# A minibinder against bacterial ribosomal protein uS9

The binder covers a mostly helical surface of uS9, a protein of the bacterial small ribosomal subunit, where a nonpolar patch adjoins positively charged side chains. All structures and binding outcomes here come from computation, not experiment.

Target sequence: MSTTAIEYYGTGKRKTAVARVHLRPGTGEMTLNEKTLDEFFGGHEALKMLVKQPFSVTETNEKFDILATLHGGGVAAQAGALRHGISRALCVFNLELRGKLKKAGFLTRDARAKERKKYGQKGARRRFQETRGRKAPGPPQGPRG

Starting binder, 63 residues: PPPPTPAEKAEIARLLELIKPLWEPPGPFDEKLFEGFNVADLREFLEMLEDAKAQREADEAQQ

Co-folded model of the target and the binder:
Amino acid sequence: MSTTAIEYYGTGKRKTAVARVHLRPGTGEMTLNEKTLDEFFGGHEALKMLVKQPFSVTETNEKFDILATLHGGGVAAQAGALRHGISRALCVFNLELRGKLKKAGFLTRDARAKERKKYGQKGARRRFQETRGRKAPGPPQGPRG
Amino acid sequence: PPPPTPAEKAEIARLLELIKPLWEPPGPFDEKLFEGFNVADLREFLEMLEDAKAQREADEAQQ
Repeated sequence: MSTTAIEYYGTGKRKTAVARVHLRPGTGEMTLNEKTLDEFFGGHEALKMLVKQPFSVTETNEKFDILATLHGGGVAAQAGALRHGISRALCVFNLELRGKLKKAGFLTRDARAKERKKYGQKGARRRFQETRGRKAPGPPQGPRG
Repeated sequence: PPPPTPAEKAEIARLLELIKPLWEPPGPFDEKLFEGFNVADLREFLEMLEDAKAQREADEAQQ
């Protein structure tokens, strides 16, 4: 007999850093890019404290195992992205936690408005005719005089 | 690893002074918590704290 694992998912972002966070009921184990918290953040003790803040303010310390992938940015931005993703996943777990997380400032870093013009997705949908050539899609042009 | 330049050391010290009054994680502020940080890490950390402070100040001003 197989049991479906219960999991709460959240994506966090800080600048160019992205964290994809999976929370599962557990004992507080963290796996970050297949490393432990101590292995991933090494001697950055302040970052270890920062990423645990959502659990502290919601009083859910050691109630979840965390599996996350992180990429982009520097290590500090990745910690911020991770905190944001954990906070969003906690809201999926229990909506009543949202108020505490919002008041602490852990949910408010979703800044999509700056991409409003034509970049809902990267890789521009239409050609940029104001570049060197008339329509030079894809690879850079060779050195043609 | 290359040691920080005098300018980088001064910037690190300045950033820690800005972080200290904004410190909100549990427990007292301790510079040892930042021993592994470079200038870019500290700037990012400070920005995260400043964003939270700006939010609280905006809430207080609005009532």

A binder loop and the second helix cover the target's nonpolar Ala46, Leu47, Met49 and Leu50, while acidic residues on that helix face target Arg14 and Lys15. Each design is made from, and compared with, the current lead, initially the starting binder.

1. F34K and M48E put charges in place of binder Phe34, which rests on target Ala46, and binder Met48, which touches target Arg14, Leu50 and Ala76. The design ranks far lower and is dropped. It has no reliable placement, plausibly because charges suit these largely nonpolar sites poorly.

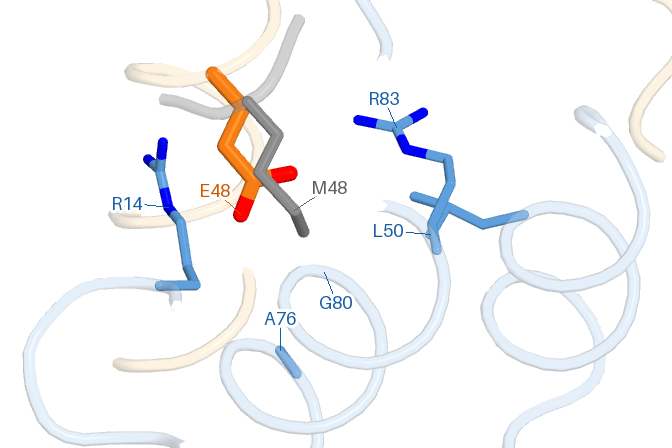
M48E laid onto the earlier pose near target Arg14, Leu50 and Ala76, with the old side chain gray, the new orange and target residues blue. Each close-up shows one of several predicted models, with close polar atoms joined by dashes; only those that persist from model to model count as bonds in the text.

2. E44D shortens binder Glu44, which forms salt bridges with target Arg14 and Lys15 and touches Ala76 and Ala77. The ranking is essentially unchanged, and the current lead stays. Aspartate keeps both bridges, suggesting that charge matters more than length.

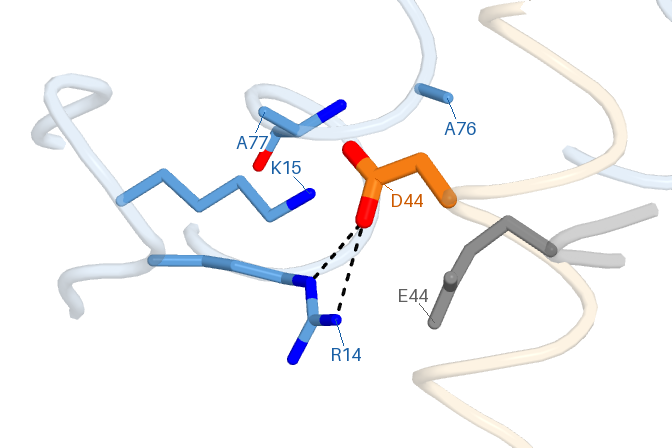
E44D beside target Arg14, Lys15, Ala76 and Ala77.

3. F34I removes the ring on target Ala46, while E44D again shortens the acid facing Arg14 and Lys15. By the model, this design is far less likely to bind. No dependable pose emerges; since E44D alone is tolerated, losing binder Phe34 is the likelier cause.

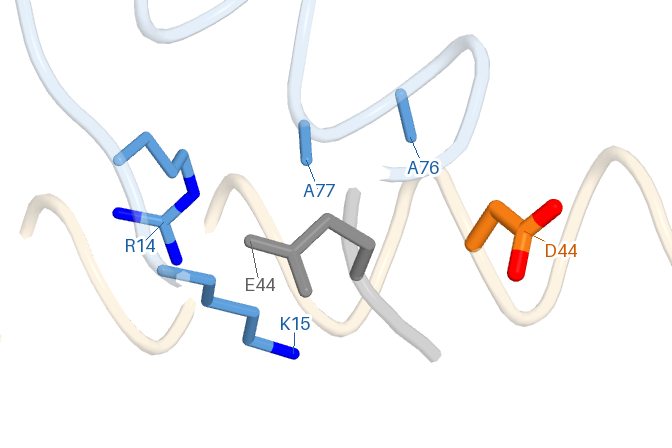
E44D near target Arg14, Lys15, Ala76 and Ala77.

4. P25G and P26E replace two loop prolines, the first lying against target Met49 and Gln53, the second grazing Met49 and Ser56. The design ranks about level and is not kept. Binder Glu26 hydrogen-bonds to target Ser56, perhaps offsetting packing lost at binder positions 23, 25 and 33.

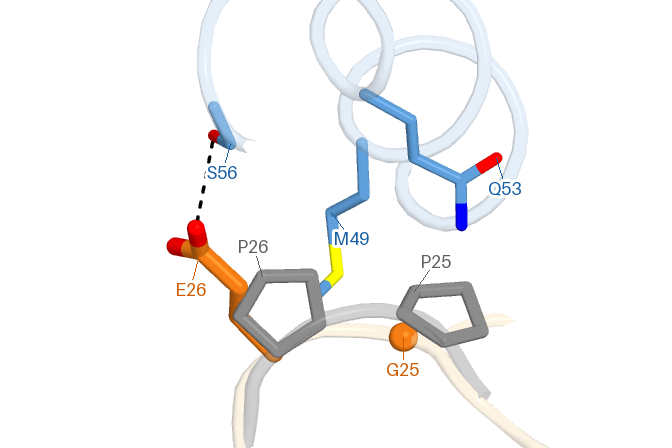
P25G and P26E beside target Met49, Gln53 and Ser56.

5. E44R and E47M remove two acids paired with target Arg14 and Lys15, and F45L replaces a ring on target Ala46, Leu47 and Leu50. Together they are predicted to diminish binding sharply. The binder's position becomes uncertain, possibly through lost salt bridges and charge repulsion.

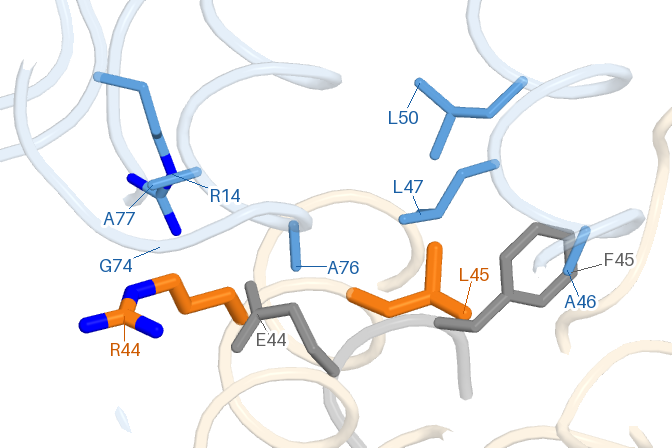
E44R and F45L among target Arg14, Ala46, Leu47 and Leu50.

6. P26F replaces the proline skimming target Met49 and Ser56, while E44I and E47K replace the same two acids. This design ranks far lower. It finds no convincing pose, again suggesting that the target's basic pair needs acidic partners, though no swap is isolated.

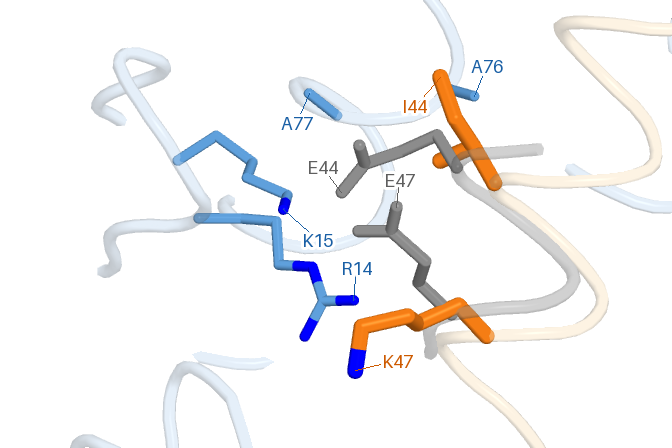
E44I and E47K beside target Arg14 and Lys15.

7. L33Y alters a loop leucine touching target Glu45, Ala46 and Met49, and D41E lengthens an acid hydrogen-bonded to target His44. The pair is predicted to boost binding greatly, and the design becomes the current lead. Binder Tyr33 keeps the leucine's contacts, including a backbone hydrogen bond to target Ala46. Binder Glu41 keeps its bond and adds packing against target His44 and Val75, while binder Asp59 now meets target Lys102. Fuller packing may explain the gain, but neither swap can be credited alone.

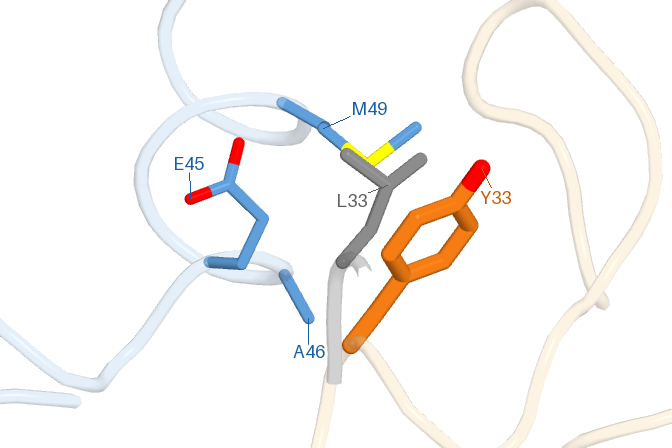
L33Y against target Glu45, Ala46 and Met49.

8. M48I puts a branched side chain where methionine touches target Arg14, Leu50 and Ala76. Predicted binding hardly moves, so the current lead stands. Isoleucine retains only the Arg14 contact, implying that the other two add little.

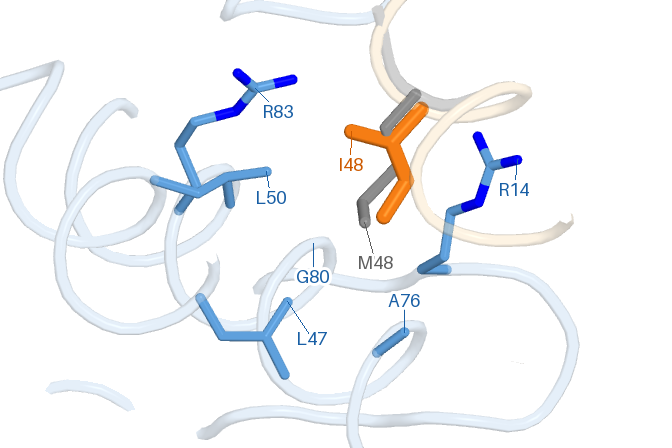
M48I near target Arg14, Leu50 and Ala76.

9. M48I returns with E31A and E35R, which change loop residues lacking steady target contacts. The design ranks higher, and all three swaps are carried forward. Binder Ile48 touches target Arg14, the two loop positions remain unengaged, and binder Gln55 gains a hydrogen bond to target Thr108. M48I alone is neutral, so the loop swaps probably contribute, though their contacts do not explain how.

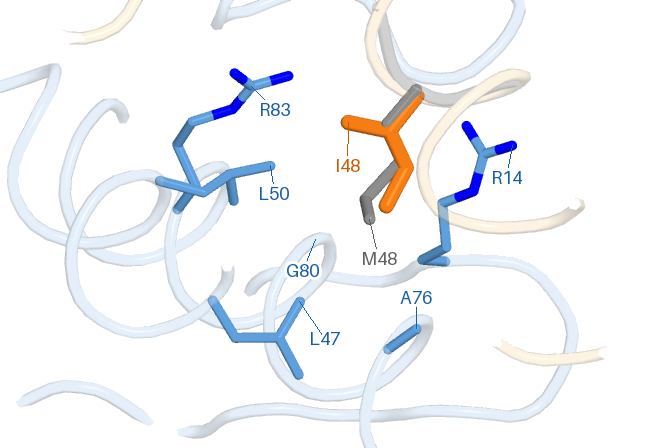
M48I with target Arg14, Leu50 and Ala76.

10. I48W and R56W place tryptophans at positions touching target Arg14 and Ala104, respectively, while D59E lengthens an acid brushing target Lys102 and Lys103. The result is far less likely to bind, by the model. It cannot be placed with confidence, perhaps because the large rings crowd the interface.

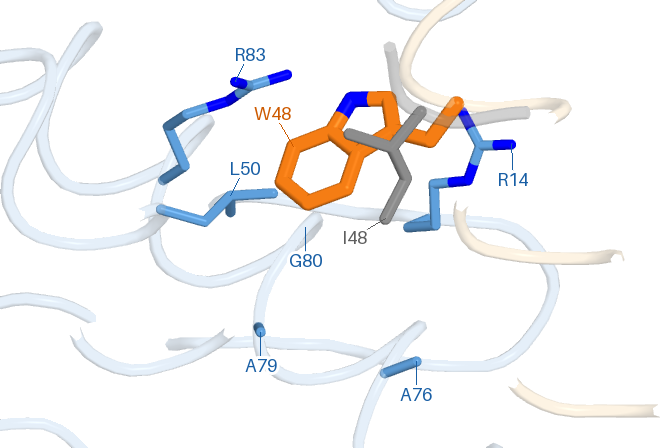
I48W laid onto the earlier pose near target Arg14, Leu50 and Arg83.

11. Y33H changes the ring on target Glu45, Ala46 and Met49, and D59K reverses the charge near target Lys102 and Lys103. The design ranks far lower. Binder His33 preserves the tyrosine's contacts, but Lys59 brings positive charge close to target Lys102. Repulsion is a reasonable explanation, although the smaller, more polar ring may also matter.

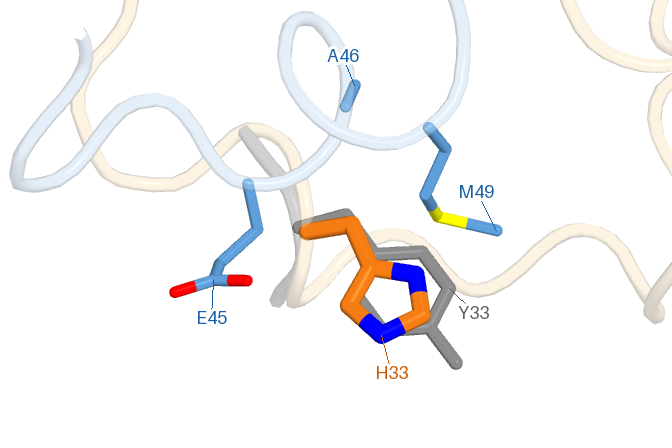
Y33H against target Glu45, Ala46 and Met49.

12. F34V and F37I replace two loop rings, both touching target Ala46 and the second also His44 and Leu47. These swaps are predicted to diminish binding greatly. No trustworthy pose remains, suggesting that smaller, branched side chains cannot fill the same space.

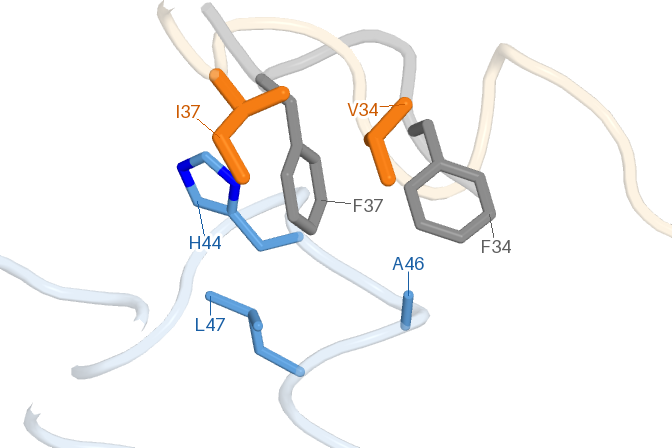
F34V and F37I beside target His44, Ala46 and Leu47.

13. E41R replaces the acid on target His44 and Val75, and E44Q neutralizes an acid bridging target Arg14 and Lys15. The design ranks lower. Binder Arg41 keeps its predecessor's contacts, whereas Gln44 loses both bridges and touches only target Ala76. Those lost bridges are the likely cost, though binder Trp23 and Gly36 also lose contacts.

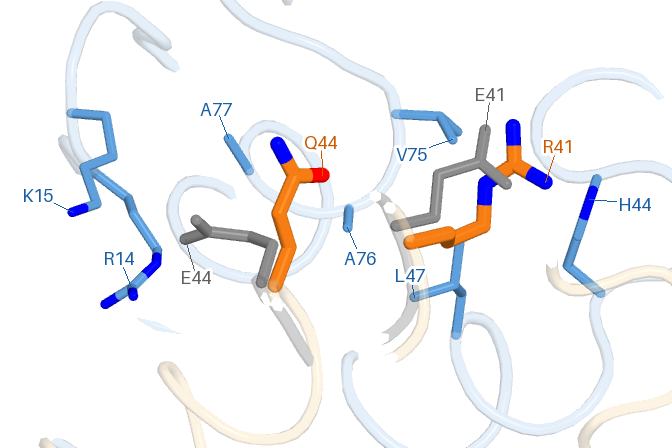
E41R and E44Q among target Arg14, Lys15, His44 and Val75.

14. P26I replaces the proline grazing target Met49 and Ser56, and F45M the ring on target Ala46, Leu47 and Leu50. By the model, binding is about as likely as before, and neither swap is kept. Binder Met45 holds all three contacts, while Ile26 takes over target Met49 and Gln53 from binder Pro25. Preserved nonpolar coverage may explain the tie.

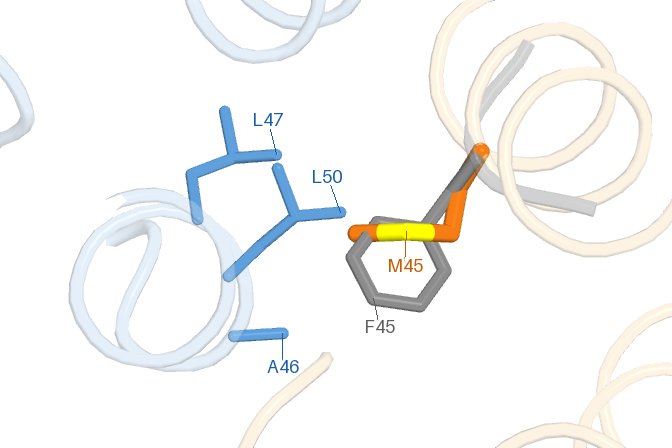
F45M against target Ala46, Leu47 and Leu50.

15. E41R, F45R and A52K introduce positive charges at positions touching, respectively, target His44 and Val75, the nonpolar patch, and target Gly105. The design ranks far lower. Its pose is unresolved; burying arginine in the patch is plausibly costly, but the swaps cannot be separated.

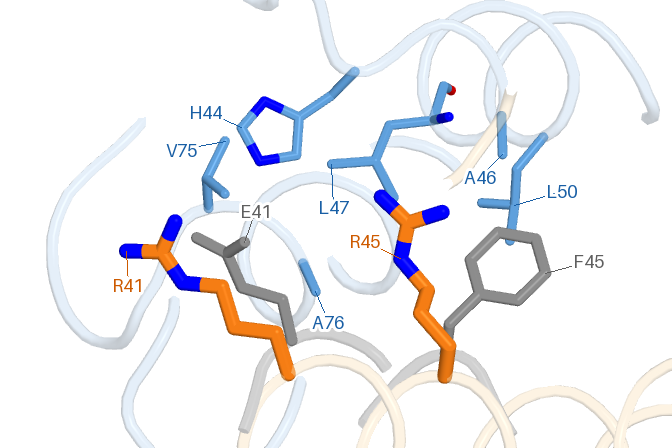
F45R and E41R laid onto the earlier pose near target His44, Leu47, Leu50 and Val75.

16. Q55L replaces a glutamine that touches target Gly105 and hydrogen-bonds to Thr108. The swap is predicted to boost binding and joins the current lead. Leucine gives up Thr108, keeps Gly105 and reaches target Arg109, whose long aliphatic stem may suit a nonpolar neighbor.

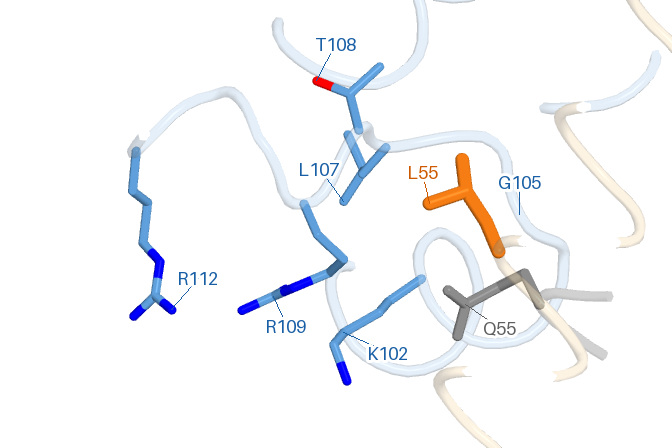
Q55L beside target Gly105, Thr108 and Arg109.

17. D51E lengthens an acid salt-bridged to target Arg14. The design ranks about the same, leaving the current lead in place. Glutamate makes the same bridge, so either length appears adequate.

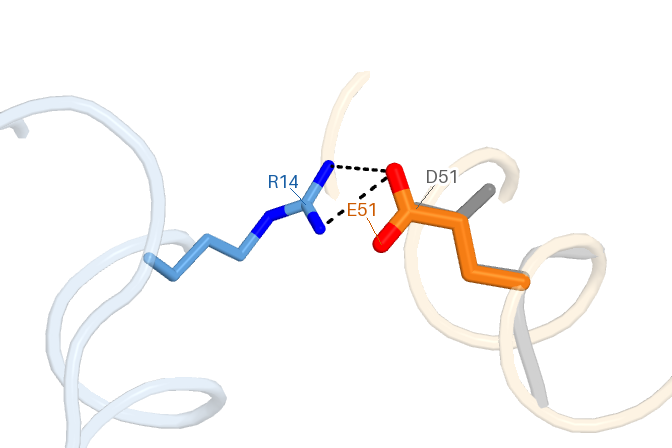
D51E beside target Arg14.

The best design overall is design 16, which carries E31A, L33Y, E35R, D41E, M48I and Q55L. It ranks far higher than the start, and its interface is predicted with confidence.

Final sequence: PPPPTPAEKAEIARLLELIKPLWEPPGPFDAKYFRGFNVAELREFLEILEDAKALREADEAQQ

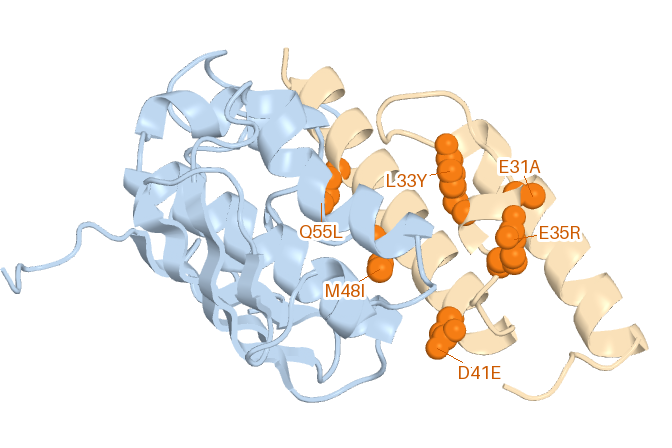
The final complex, with the target pale blue, the binder pale orange and side chains differing from the start as orange spheres.

The predictions favor a binder that covers the patch around target Ala46 with large hydrophobic side chains: Trp23, Tyr33, Phe34, Phe37 and Phe45, with methionine apparently acceptable at 45. They also favor acids at binder positions 44, 47 and 51, facing target Arg14 and Lys15, and either acid serves at 44 or 51. Binder Glu41 against target His44 and Val75 is favored together with Tyr33. Farther along the helix, position 48 accepts methionine or isoleucine, position 55 prefers leucine to glutamine, and Asp59 pairs with target Lys102.

What to avoid is inferred from combined swaps: replacing the loop phenylalanines with smaller or charged residues, removing the acids that face the basic pair, placing charge at binder positions 45 or 48, adding tryptophans at 48 and 56, and bringing lysine close to target Lys102.